The target was an N-acetyltransferase from Sphingomonadaceae.

Target sequence: MSAPDIILDDPDRLIAWAAKQLGLGFFSDARAIGWGTADDIRAVAVYERWTGTDCSVHLISDQRPGWLSRRFIAAGFTYPFVVGGLRRMTGLVPASNKRALRLNQHFGFRIEGALRRGADDGGDMIVMGMLREECPFIGKDRPYGQ

Starting minibinder sequence: MSEDMRKFVEYLAGLTGQSKATVEVEVLKLMVDLIESGDEEFLKLLYDYHFIETDETKEKFFKYLIKKFIERYEERKRQ

This is the structural model for those sequences.
């Protein structure tokens, strides 16, 4: 069986899959990177609200084991920071989603605030951010002669 | 897409005859592969491009990336 890999072709398909998982009709000025096989999307990173400095990233998965591979993570940070040239990324996480909060903090996102009653469940939406210089997946640390 | 990356993708598309969309995808895949393989020169140049951000560091970064892209492109054409 073919192993999962990064999906980059047909970004409209990836965006549609992500919107369906979240119950949304569309994203604003969206780009996407997927994880899975040609016929079996398992996860998608959607980047929307591009300002030239920032974007909002949404990470959507059907929760199958191994969906958060190192390769998917590397692509997920390389695209906005290196291809997009952004200075920061924004993550919006419902306060009730403790696992996603902890995961984003593990990646190096920092809590920056809360949108009161901003989540679909009626709770707060936690605003998290990562600066380009804080990102560990695109050469933050200089391992030789530093 | 940053202005530097846009110019770079346009340059490669013209050089290889590939579409800009194809080149963009292949550039991202190339960078991910270099990160995963631990290519020390790429990681050093990426750090310098990312944190030092001078004309010199940008030039060195894209020059190396051109080299690796063309190597991969020509290897694939022979197969």

All structures and binding outcomes described here were computed predictions, not measurements.

Round 1 put phenylalanine in place of both Met1 and Tyr47 of the binder, which was predicted to destabilize the complex greatly. Phe1 kept the methionine's contact with target Val83 and also reached Tyr79. Phe47 lay against target Gly139, whereas the tyrosine had grazed Lys140. These contacts did not explain the loss.

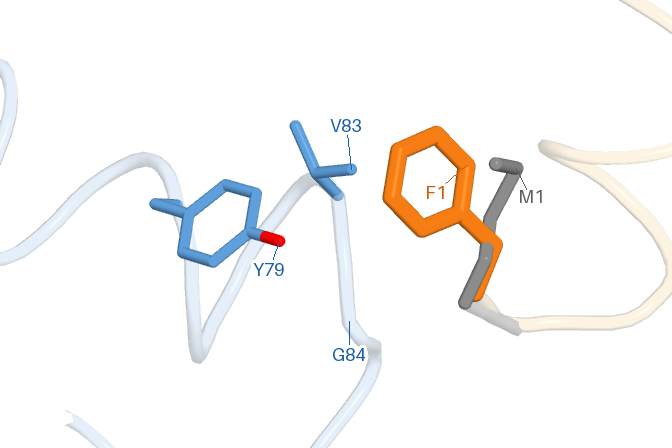
Phenylalanine (new, orange) in place of binder Met1 (old, gray), with target Tyr79, Val83 and Gly84 in blue. Dashes in these pictures mark polar contacts in a single prediction; the text goes by what most predictions agree on, which may be fewer bonds.

Round 2 introduced lysine in place of Glu36 and leucine in place of Tyr49. Strong destabilization was predicted. Glu36 had formed a salt bridge with target Arg71, while Lys36 only brushed target Arg70. A positive charge beside these arginines may have been repelled, although binder position 49, which had no stable target contact before or after, could also have contributed.

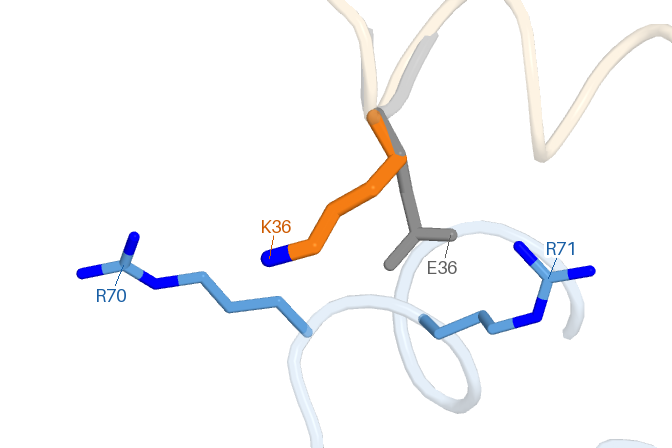
Lysine in place of binder Glu36, with target Arg70 and Arg71.

In round 3, threonine in place of Leu28 and tyrosine in place of Glu36 were predicted to destabilize the complex. Leu28 had rested on target Leu8, Thr78 and Tyr79; the smaller, more polar threonine met Leu8 and Val83. Tyr36 lay along target Arg70 and Arg71 without a salt bridge. Poorer hydrophobic coverage at position 28 was a plausible cause, but was not tested alone.

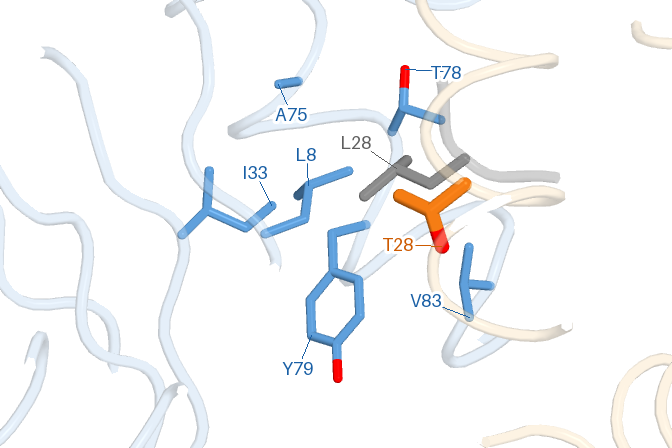
Threonine in place of binder Leu28, with target Leu8, Ile33, Ala75, Thr78, Tyr79 and Val83.

Round 4 tested asparagine in place of Met1, and the prediction was a less stable complex. The methionine had packed against target Val83, whereas asparagine only skimmed Gly85. Binder Ser2 also lost its backbone hydrogen bond to Val83, although binder Glu24 gained contact there. The nonpolar methionine probably helped seat the binder's N-terminus.

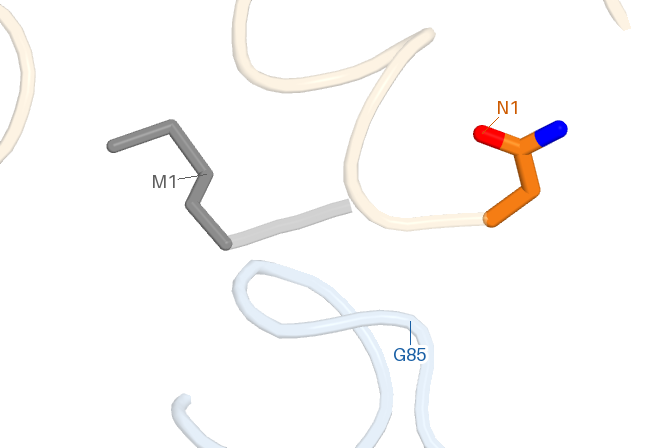
Asparagine in place of binder Met1 near target Gly85, with the old binder overlaid on the new pose.

Asparagine in place of Glu36, in round 5, left predicted stability essentially unchanged and was not retained. The salt bridge to target Arg71 gave way to hydrogen bonding and packing with Arg70. That bridge thus appeared replaceable by neutral polar contacts, suggesting that its loss alone did not account for rounds 2 and 3.

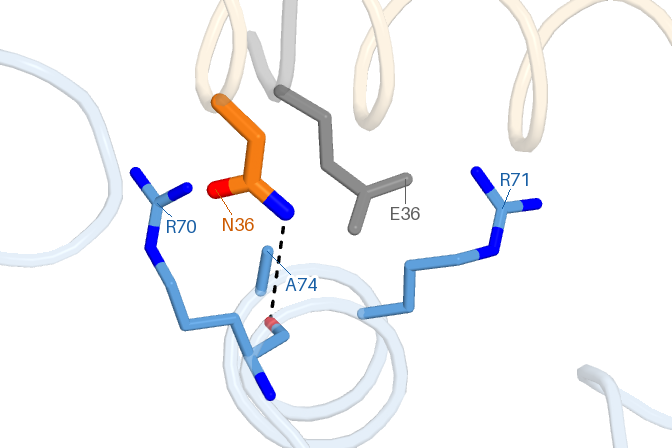
Asparagine in place of binder Glu36, with target Arg70, Arg71 and Ala74.

Round 6 placed asparagine at the site of Asp48, with no appreciable effect on predicted stability. Neither side chain engaged the target consistently, so this charge seemed to matter little. The starting design remained the parent sequence.

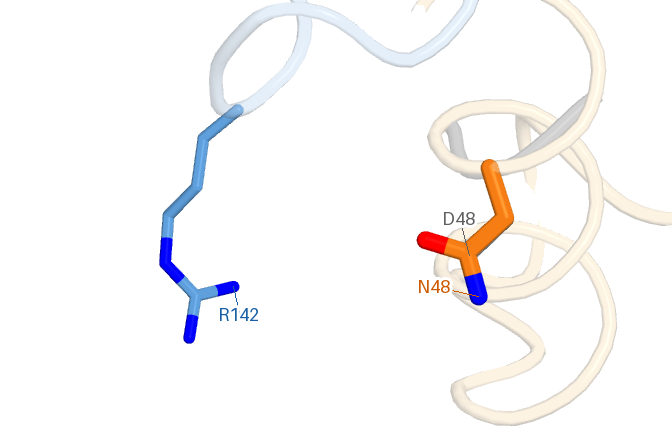
Asparagine in place of binder Asp48, with target Arg142.

Round 7 put isoleucine in place of both Leu12 and Val25. The pair was predicted to stabilize the complex and entered the parent sequence. Position 25, in the binder's second helix, touched target Leu8 before and after, while position 12 had no lasting target contact. The larger Ile25 may have fitted Leu8 more closely, or Ile12 may have improved the binder's own packing; the effects were not separated.

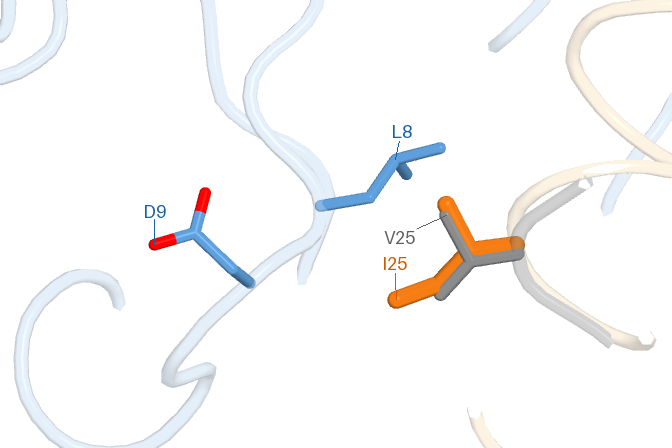
Isoleucine in place of binder Val25, with target Leu8 and Asp9.

In round 8, alanine in place of Glu24 and glycine in place of Lys44 were predicted to destabilize the complex. Ala24 lost the glutamate's light contacts with target Tyr79 and Val83. Gly44 grazed target Arg142, whereas the lysine had lacked a steady partner in this parent sequence. Glycine tends to weaken helices and may have loosened the binder's third helix.

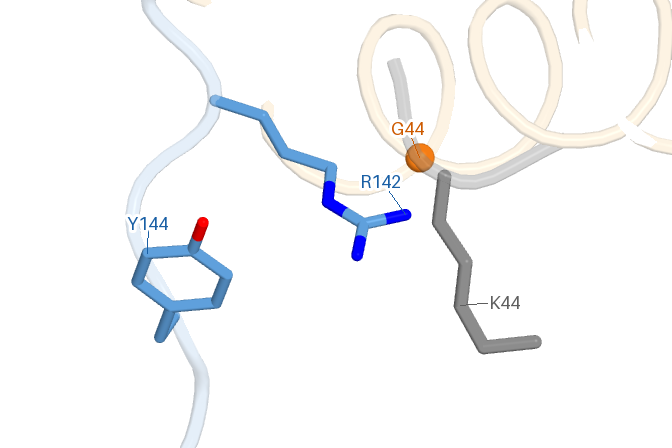
Glycine in place of binder Lys44, with target Arg142 and Tyr144.

Round 9 combined tryptophan in place of Ile25 with serine in place of Val32, and the modelled complex was severely destabilized. Trp25 still met target Leu8. Val32 had nestled against target Arg71, Ala74 and Ala75, but serine made only glancing contact with Ile6, Arg71 and Ala75. Binder Lys29 also came near the like charge of target Arg71. Lost nonpolar packing, tryptophan's bulk and repulsion could each have contributed.

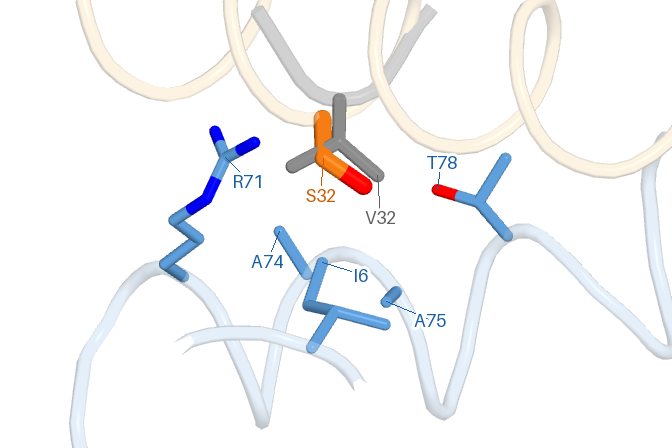
Serine in place of binder Val32, with target Ile6, Arg71, Ala74, Ala75 and Thr78.

For round 10, tyrosine in place of Met31 and aspartate in place of Leu46 produced a large predicted destabilization. Tyr31 preserved contact with target Thr78 and Val82. Asp46 exchanged the leucine's packing against target Val82 and Ile138 for a hydrogen bond to the Gly139 backbone, and binder Ser2 lost its bond to target Val83. A charge at this hydrophobic patch was probably costly, though the bulkier tyrosine could not be excluded.

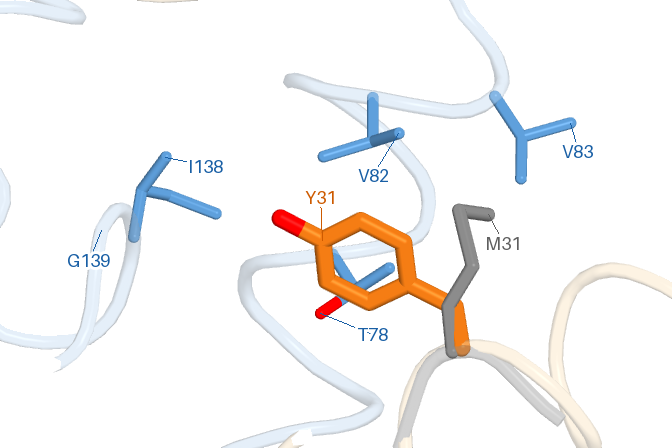
Tyrosine in place of binder Met31, with target Thr78, Val82, Val83, Ile138 and Gly139.

Histidine in place of Ser2 and isoleucine in place of Leu46 followed in round 11 and were predicted to destabilize the complex. His2 kept the backbone hydrogen bond with target Val83 and added contact with Gly85. Ile46, like leucine, sat against target Val82 and Ile138. With these interactions preserved, the contacts offered no clear explanation.

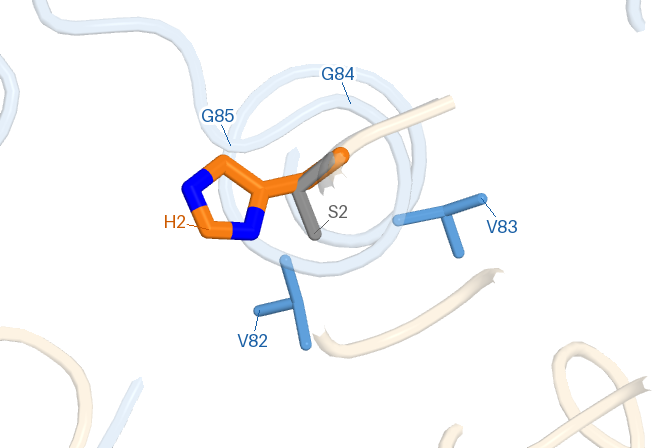
Histidine in place of binder Ser2, with target Val82, Val83, Gly84 and Gly85.

Round 12 brought valine in place of Ile35 and aspartate in place of Glu53. Destabilization was predicted. Glu53 had formed salt bridges with target Arg87 and Arg132, whereas aspartate scarcely reached Arg132. Val35 kept a faint contact with target Phe137 but lost those with Thr78 and Ile138. Aspartate seemed too short to span the arginines despite its identical charge, although either substitution could have mattered.

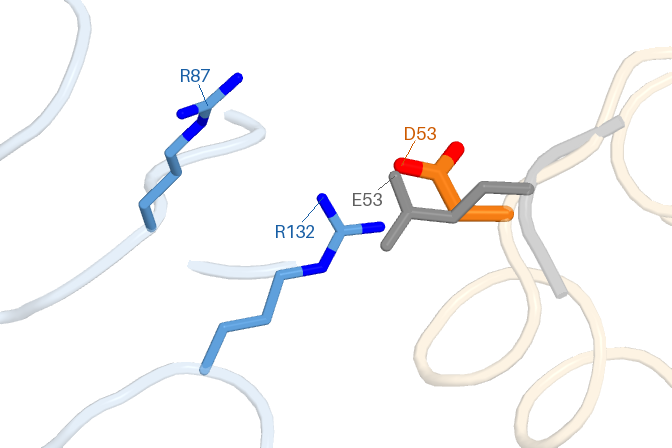
Aspartate in place of binder Glu53, with target Arg87 and Arg132.

In round 13, glutamine in place of His50 was predicted to stabilize the complex, and it joined the parent sequence. Histidine had packed against target Arg132 and Ile138. Gln50 instead hydrogen-bonded to Arg132 through its own backbone, and binder Phe51 gained contact with that arginine. Removing the rigid ring may have let this part of the third helix settle more favorably.

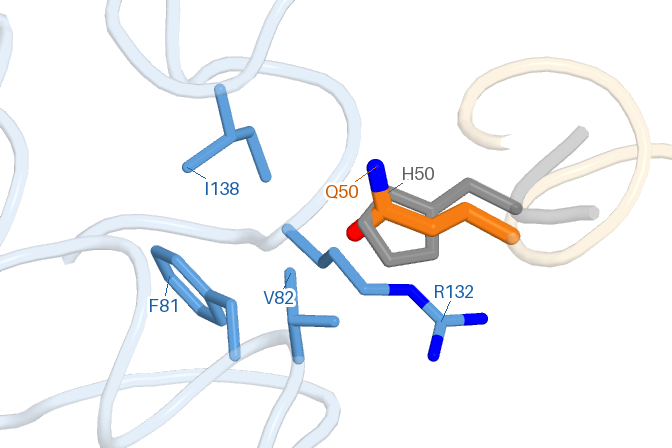
Glutamine in place of binder His50, with target Phe81, Val82, Arg132 and Ile138.

Round 14 used leucine in place of Met31 and phenylalanine in place of Leu43. Predicted stability stayed about level, and neither was kept. Leu31 reproduced the methionine's contacts with target Thr78 and Val82, while Phe43 retained target Gly139 and added Lys140. These hydrophobic exchanges appeared tolerated together, without evident benefit from the extra contact.

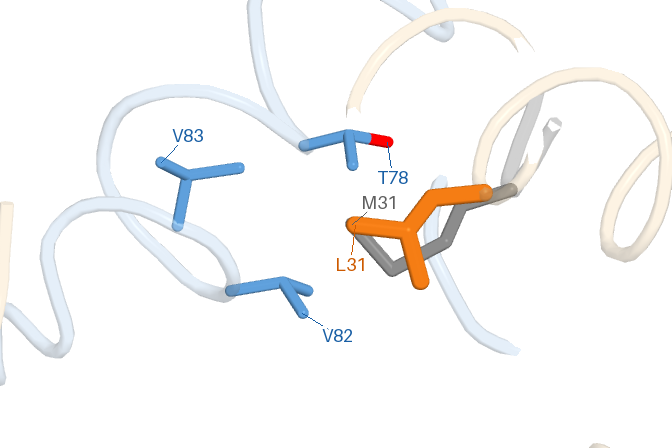
Leucine in place of binder Met31, with target Thr78, Val82 and Val83.

Alanine in place of Ser37 and lysine in place of binder Arg78, in round 15, were predicted neither to stabilize nor to destabilize the complex appreciably. Consistent with this, neither position had a persistent target contact before or after. The parent sequence stood.

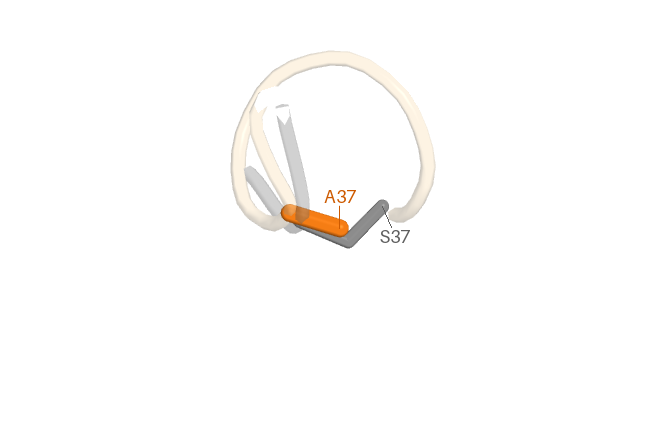
Alanine in place of binder Ser37, with no target residue near enough to be drawn.

Round 16 tested leucine in place of Gln50; predicted stability was about the same, so glutamine stayed. Leu50 retained the backbone hydrogen bond to target Arg132 and added packing against Val82, Arg132 and Ile138. The gain in round 13 therefore seemed to owe more to removing histidine than to the glutamine amide.

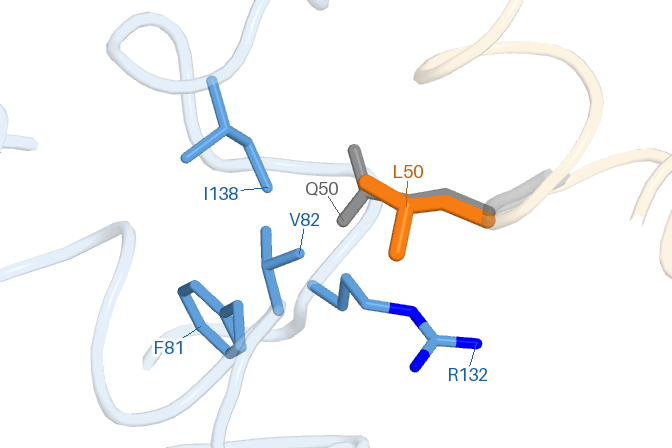
Leucine in place of binder Gln50, with target Phe81, Val82, Arg132 and Ile138.

The best design came from round 13 and carried isoleucine in place of Leu12 and Val25, and glutamine in place of His50. Its complex was predicted to be more stable than the starting one, and its interface was modelled with confidence.

Final sequence: MSEDMRKFVEYIAGLTGQSKATVEIEVLKLMVDLIESGDEEFLKLLYDYQFIETDETKEKFFKYLIKKFIERYEERKRQ

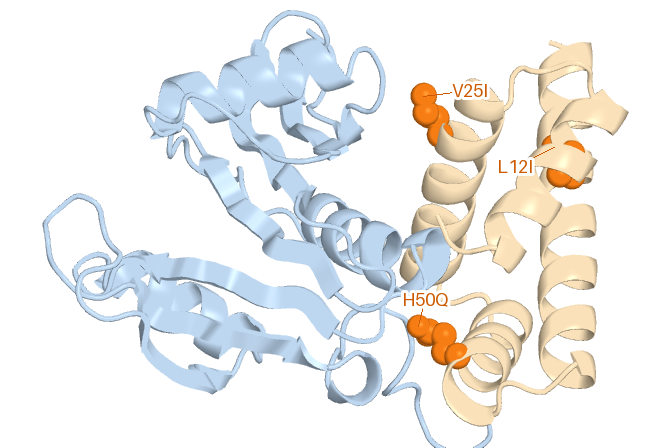
The final complex, with the target in pale blue, the binder in pale orange and the substituted side chains as orange spheres.

Overall, the predictions favored a nonpolar binder face with polar contacts at its edges. Binder Met1 and Met5 covered target Val83, beside the backbone hydrogen bond from binder Ser2. Binder Ile25 and Leu28 met target Leu8, binder Val32 sat on target Ala74 and Ala75, and binder Met31 and Leu46 converged on target Val82. At the edges, the favored designs paired binder Asp33 with target Arg71, and the long Glu53 with target Arg87 and Arg132. Binder position 36 accepted glutamate or asparagine, and position 50 favored glutamine or leucine over histidine.

The predictions argued directly against asparagine at position 1. Less certainly, because the substitutions came in pairs, they disfavored small polar residues at 28 and 32, lysine at 36, glycine at 44, and aspartate at 46 or 53.